# Fitting a minibinder to a head decoration protein

A lysine stands out on one loop of the Pseudoalteromonas head decoration protein, offering both a positive charge and a long hydrocarbon stem. It belongs to the site that a 94-residue minibinder covers with strands, loops and part of a helix.

Target sequence: MEQLIHEQLTAGDRPLTQNTGTFETSQTLPKLTPLGRVTATGNLKKWEPAANDGTQFAKFLTVGTVDTATGAKAAPYYDGGHFNTDLINWPAGATDAQKLGAFDGTPIAIGKVLE

Starting binder: SPPTGPLNINIFPKDDGKDPDSYEVIITPNPKPNKTPTTTDPDVKKKLTPEIIKKIVELTKEELKRQGIPAEGKTFEELFNVPIPANQVFIFKI

Modelled complex:
């Protein structure tokens, strides 16, 4: 069944940029999930603020669903743009302060779309 | 206003794979588009038949028309040359 879904994912004029990278195994990630990079391997994992492997730093967002339950695979991710914070799949327990500062110093910015 | 660039077509399982027969199509700006749909799911790759590709082309053109971006008469391959705003993402489900 076809269905047109119109969501305003972006909250500003910053150009959206996309790359491809290897996602570590054992992940099931919806679209717009914050990602960190494992320092030792360069692979991508869900942002985990309490981690110590490099993925405590949010750097990217998933473009769409990534499922690595059966093994690591390459998938697209956003490495730049200005995104609507209300549509980002923030990890459970992330505080407002953690969300506000998550992408500081990166080409990704967050914001809200107001009517 | 933001710059424009060629579009890329990304295809994913809909709703985190809860419905294995439906897909989410995410159209993004990409200066080096793949000229085929990009997908991370092998089951989606297997189902990209000419019929599904035709459906994706038609829906992509309808969305571009709604946005005021001319794409009438273009083939699937020609869509990857259509400029879209570099800060825009279009999403539809099939």
């Amino acid at each position: 069944m076809e269905q047109l879904i119109h969501e305003q994912l972006t909250a500003g004029d910053r150009p959206l940029t996309q790359n491809t990278g290897t996602f570590e195994t054992s992940q099931t990630l919806p679209k717009l999930t914050p990602l960190g990079r494992v320092t030792a391997t360069g692979n991508l994992k869900k942002w985990e603020p309490a981690a110590n492997d490099g993925t405590q730093f949010a750097k990217f967002l998933t473009v769409g669903t990534v499922d690595t339950a059966t093994g690591a695979k390459a998938a697209p991710y956003y490495d730049g743009g200005h995104f609507n914070t209300d549509l980002i799949n923030w990890p459970a327990g992330a505080t407002d302060a953690q969300k506000l500062g998550a992408f500081d110093g990166t080409p990704i910015a967050i914001g809200k779309v107001l009517e | 206003s933001p710059p424009t660039g060629p579009l890329n077509i990304n295809i994913f399982p809909k709703d985190d794979g809860k419905d294995p027969d439906s897909y989410e199509v995410i159209i993004t700006p990409n200066p080096k588009p793949n000229k085929t749909p990009t997908t991370t799911d092998p089951d989606v790759k297997k189902k990209l038949t000419p019929e599904i590709i035709k459906k994706i082309v038609e829906l992509t053109k309808e969305e571009l028309k709604r946005q005021g971006i001319p794409a009438e008469g273009k083939t699937f391959e020609e869509l990857f040359n259509v400029p879209i705003p570099a800060n825009q993402v279009f999403i539809f489900k099939i």

Every structure and every effect on binding described here comes from computation, not experiment. Each candidate is built from the current lead, meaning the best design so far, and compared with it.

## The central strands

Problem: Binder P29, on the second strand, rests against target L16. Would P29L be expected to raise or lower binding?

Solution: Lower it sharply, most likely. The model cannot place this candidate reliably on the target. Proline's compact ring and restricted backbone may set a shape that leucine cannot hold.

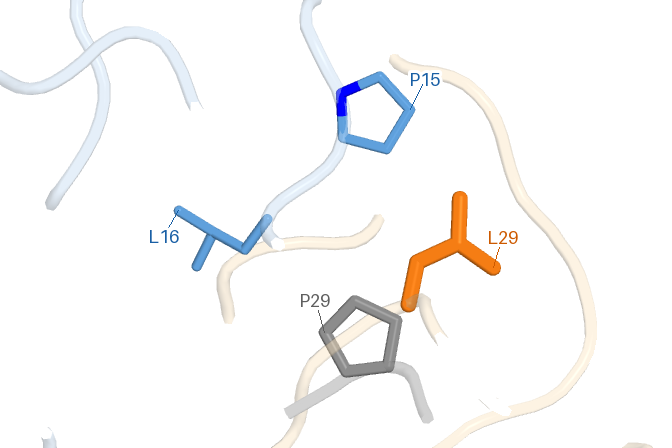
P29L beside target P15 and L16, with the old side chain gray, the new one orange and target residues blue. Throughout, dashed lines are the polar contacts of just the one model drawn; some don't hold up in repeat predictions, and the text doesn't count them.

Problem: Binder N10, on the first strand, hydrogen-bonds to target Q18 and touches V63. Would the N10Y candidate bind less well than the current lead?

Solution: No, predicted binding is about the same. Tyrosine keeps both contacts and reaches target P76, and others appear elsewhere. The ring seems to fit without adding an advantage, so N10 stays.

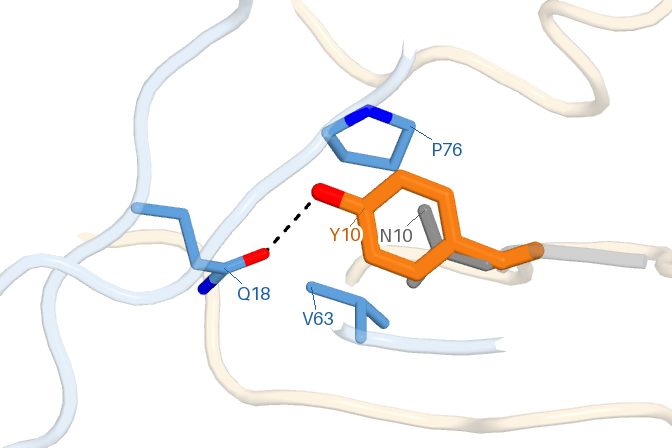
N10Y with target Q18, V63 and P76.

## The second helix and the C-terminal strand

Problem: Binder E63, on the second helix, has no lasting target contact. Is binding lower or higher after E63Q?

Solution: Neither, by this prediction. Glutamine also finds no partner, which probably explains why the charge matters little. The current lead is unchanged.

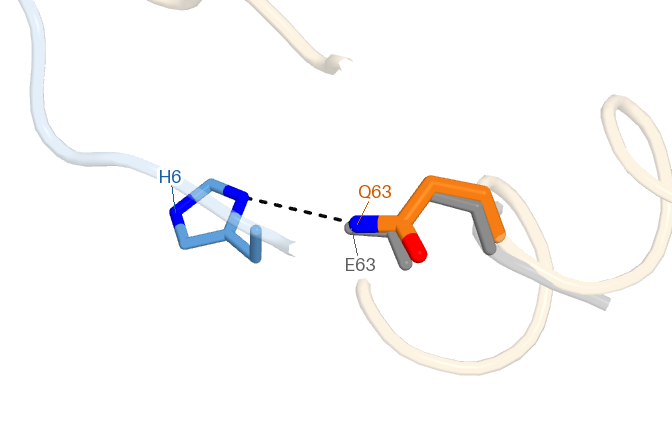
E63Q with target H6.

Problem: On the binder's third strand, F92 lies against target L4, and I94 grazes target E2. Do F92V and I94N together leave affinity intact?

Solution: No, predicted affinity drops. Both positions keep their partners, but binder K93 comes close to the like-charged target K31, and binder N10 loses its hydrogen bond to target Q18. These shifts or the reduced hydrophobic surface could be responsible, and neither substitution can be singled out.

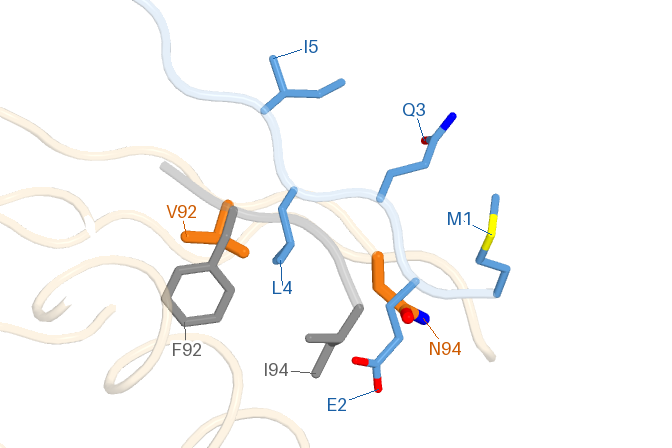
F92V and I94N with target M1 through I5.

## The loops and the neighboring strand

Problem: Binder T40, in a loop, sits against target A75 and P76. What does T40N do to affinity?

Solution: It leaves modelled affinity about where it was. Asparagine touches target A74 instead, apparently an even trade, and T40 stays.

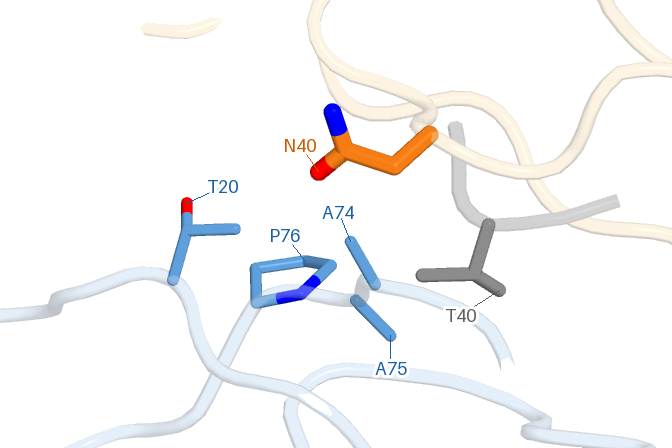
T40N with target T20, A74, A75 and P76, the old binder overlaid on the new pose.

Problem: Binder D15, in the loop after the first strand, makes no persistent target contact. Would D15P be expected to raise or lower binding?

Solution: Raise it, most likely. The proline only brushes target T65, so the benefit may come from stiffening the loop or removing a charge. The D15P candidate becomes the current lead.

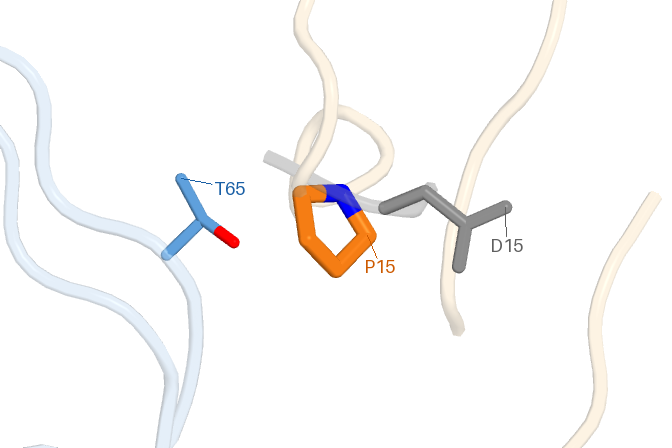
D15P with target T65.

Problem: Binder K14, in the same loop, skims target T65, while second-strand E24 lies along target K31 and forms a salt bridge with it. Would a candidate with K14R and E24Q bind less well?

Solution: Yes, far less well in the prediction, which yields no trustworthy arrangement of the complex. Neutral glutamine cannot keep the salt bridge, a plausible cause, although the bulkier arginine may contribute.

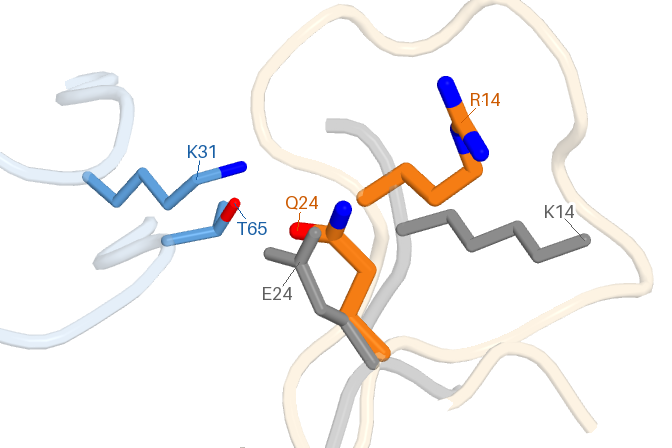
E24Q and K14R with target K31 and T65, the candidate overlaid on the earlier design's pose.

## The rim of the interface

Problem: Binder F90, on the third strand, lightly touches target H6. Is binding lower or higher after F90Y?

Solution: Higher, as computed, although tyrosine has no consistent target contact. Elsewhere, the binder's P13 backbone gains a hydrogen bond to target T65, and binder T40 gains one to the target's A74 backbone. Binder N8 and N10 loosen their hold on target Q18, and N10 leaves V63. The hydroxyl may act indirectly, by changing how the binder sits. F90Y joins D15P in the current lead.

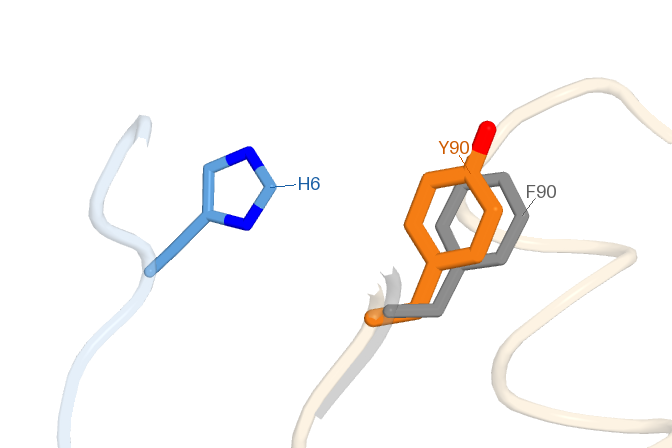
F90Y with target H6.

Problem: Binder N8, on the first strand, now only grazes target Q18. Does N8I leave affinity intact?

Solution: No, expected affinity falls. Isoleucine presses against Q18, and binder T28 gains contact with target Y78. A nonpolar side chain may be a poor partner for glutamine's amide, however close it comes.

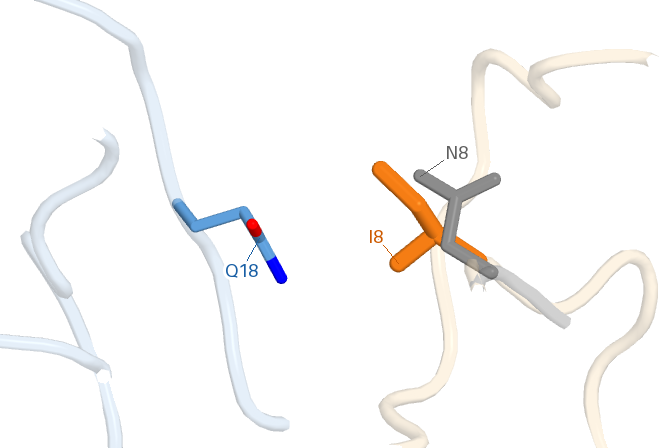
N8I with target Q18.

Problem: Binder E62, on the second helix, just reaches target M1. What does E62L do to affinity?

Solution: Essentially nothing, the model suggests. Leucine settles against no target residue, so its hydrophobic surface probably goes unused. E62 stays.

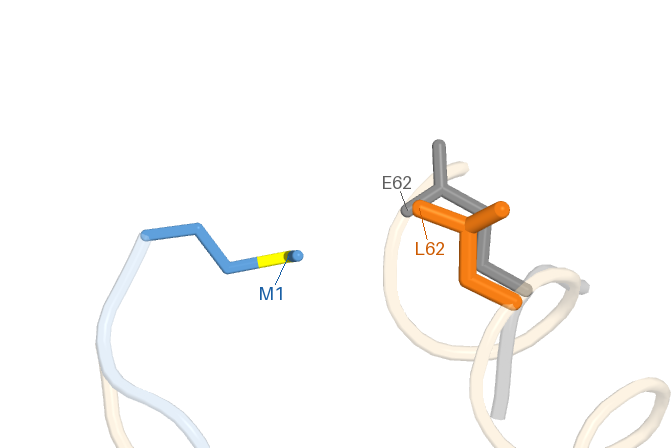
E62L with target M1.

## Polar contacts with the target's loops

Problem: Binder E24 pairs with target K31 through both packing and charge. Would E24L alone be expected to raise or lower binding?

Solution: Lower it greatly, most likely, and no dependable bound structure emerges. Leucine could in principle lie along the lysine's stem, but it cannot complement the charge. Both candidates lacking this glutamate fare very badly, which points to the salt bridge as an anchor.

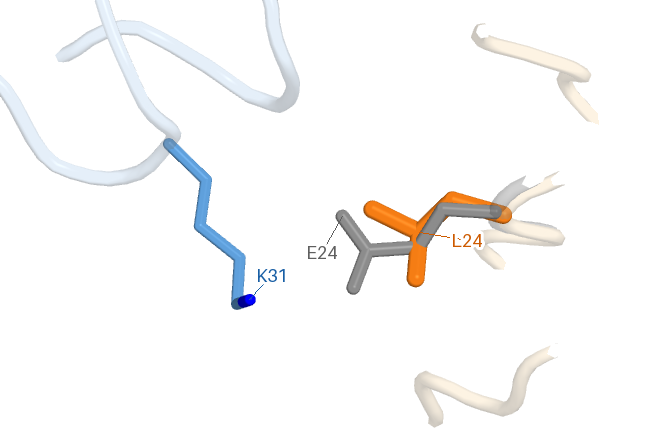
E24L with target K31, the candidate overlaid on the earlier design's pose.

Problem: Binder N87, in the loop before the third strand, hydrogen-bonds through its backbone to target T10. Its side chain bonds to the target's G12 backbone and to D13, against which it also rests. Would the N87Q candidate bind less well?

Solution: Yes, weaker binding is predicted. Glutamine keeps the T10 bond and D13 packing but loses the side-chain hydrogen bonds. Its extra methylene probably carries the amide out of position.

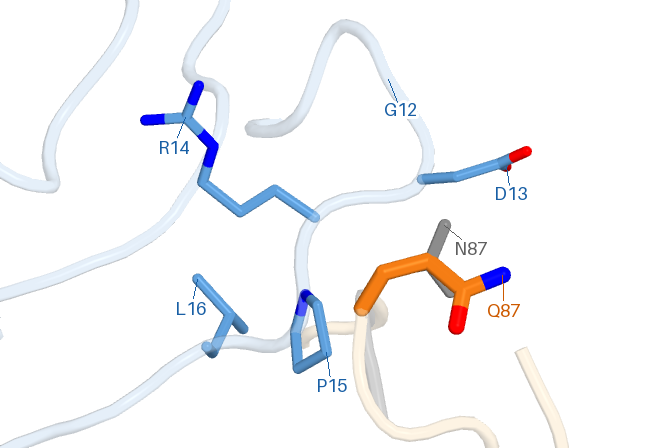
N87Q with target G12 through L16.

## The end of the second helix

Problem: Binder Q67 makes glancing contact with target H6. Is binding lower or higher after Q67T?

Solution: Lower, according to the model. Threonine has no stable target partner. Binder P13 and P42 lose packing against target T65 and K73, and binder T40 loses its bond to target A74. New packing by binder F12, T28 and L59 apparently does not compensate. Threonine's branching near the backbone may also disfavor the helix.

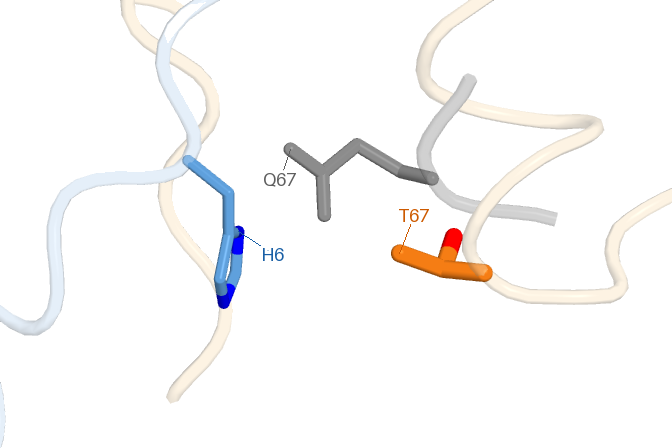
Q67T with target H6.

Problem: The current lead still has Q67 at the edge of target H6. Does Q67L leave affinity intact?

Solution: No, computed affinity drops, and leucine also fails to engage the target. Leucine suits helices, so helix preference cannot explain both results. Glutamine's long, polar side chain may matter, though its faint contact offers little evidence.

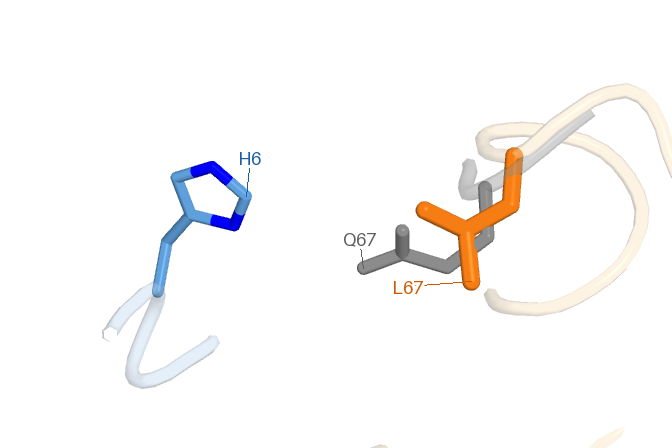
Q67L with target H6.

## The binder's N-terminal loop

Problem: Binder S1 brushes target D13. What does S1F do to affinity?

Solution: It lowers predicted affinity. Phenylalanine finds no resting place on the target. A small polar residue may suit this position near an aspartate better than an oily ring does.

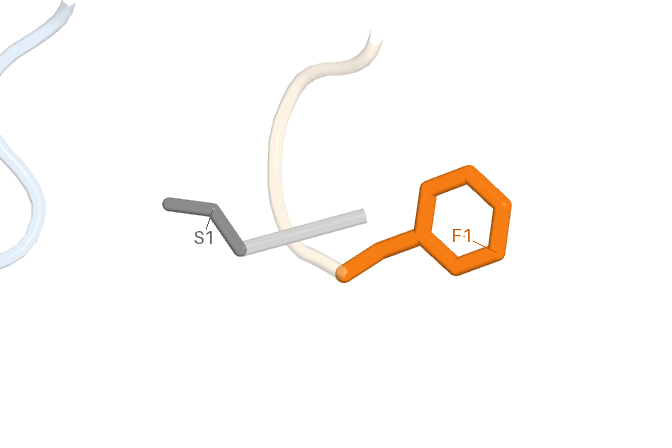
S1F with the old binder overlaid on the new pose and no target residue close enough to draw.

Problem: Binder P3 and G5 have no regular contact with the target. Would P3Y and G5A together be expected to raise or lower binding?

Solution: Raise it, most likely. Y3 just touches target P15, A5 finds no partner, and binder T28 gains packing against target Q18. Aromatic rings often pair well with proline, and alanine limits backbone flexibility, so either substitution could help. Both enter the current lead.

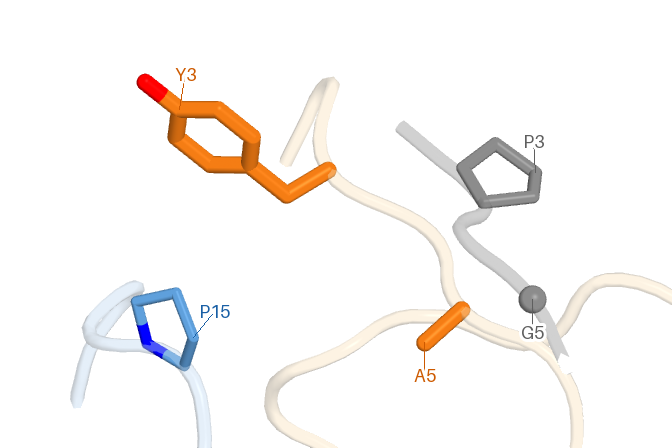
P3Y and G5A with target P15, the old binder overlaid on the new pose.

## Around the target's strands

Problem: In separate binder loops, T40 hydrogen-bonds to the backbone of target A74, and V89 nestles against target L9. Would a candidate with T40V and V89A bind less well?

Solution: Yes, less well in the prediction. V40 loses touch with the target, and A89 only skims target E7, L9, L16 and Y78. Contacts also reshuffle around target Q18, P76 and Y78. The missing hydroxyl, the smaller hydrophobic side chain or both could account for the loss.

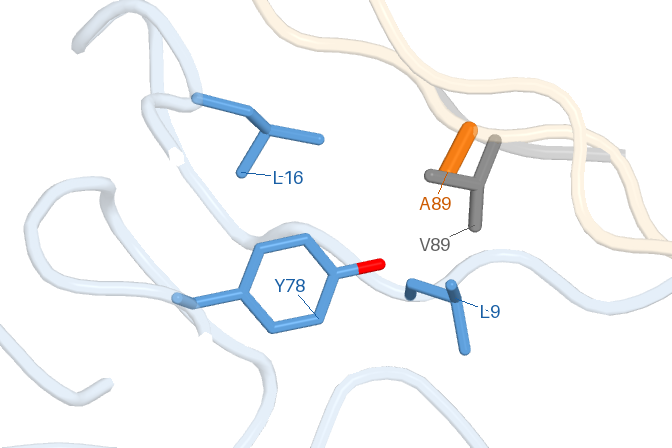
V89A with target L9, L16 and Y78.

Problem: In the current lead, first-strand N8 has no sustained target contact. Is binding lower or higher after N8I in this setting?

Solution: Lower again, as modelled. Isoleucine meets target Q18, and binder N10, F12 and T28 gain contacts. However, binder T28 and P29 lose their contacts with Q18, and binder T40 loses its bond to target A74. Both N8I results fit a mismatch between a hydrophobic side chain and a polar patch.

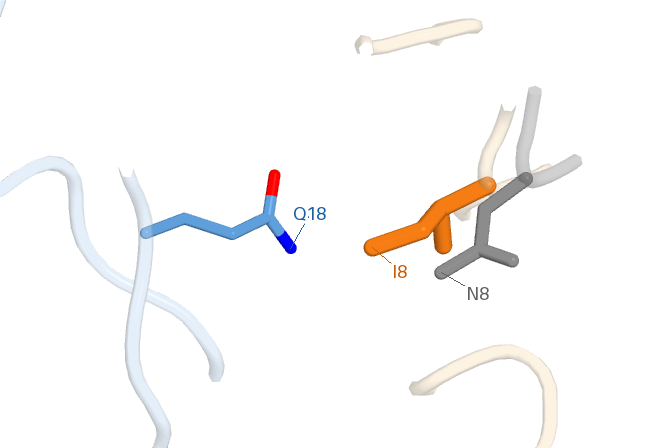
N8I with target Q18.

## What this target wants from a binder

The best design carries P3Y, G5A, D15P and F90Y, and its predicted binding is far better than that of the starting binder.

Final binder: SPYTAPLNINIFPKPDGKDPDSYEVIITPNPKPNKTPTTTDPDVKKKLTPEIIKKIVELTKEELKRQGIPAEGKTFEELFNVPIPANQVYIFKI

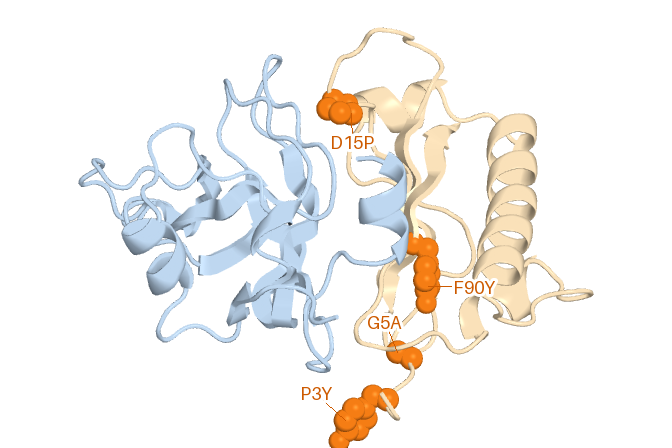
The final complex, with the target pale blue, the binder pale orange and side chains that differ from the start as orange spheres.

In this confidently modelled interface, the main contacts all come from residues present at the start. The predictions most strongly favor keeping a negative charge at binder position 24, opposite target K31, and proline at position 29, against target L16. They also prefer asparagine to the longer glutamine at position 87, beside the target's T10 to D13 loop.

Hydrophobic side chains supply much of the remaining surface. Binder F12 covers target V63, G64 and P76, while binder I26, A86, V89 and I91 meet target V63, P15, L9 and K31, respectively. The backbones of binder P13, P29 and A86 hydrogen-bond to target T65, Q18 and L16, binder T40 bonds to the backbone of target A74, and the binder's acidic D41 and D43 pair with target K73. Most of these roles are read from the model, without a substitution that tests them alone.

The predicted gains come from the margins of the binder: proline at 15, tyrosine at 90, and tyrosine at 3 together with alanine at 5. The predictions argue against isoleucine at 8, phenylalanine at 1, threonine or leucine at 67, and the pairs F92V with I94N and T40V with V89A. Overall, they favor preserving the charge pairing and close geometry of the main contacts while exploring the positions around them.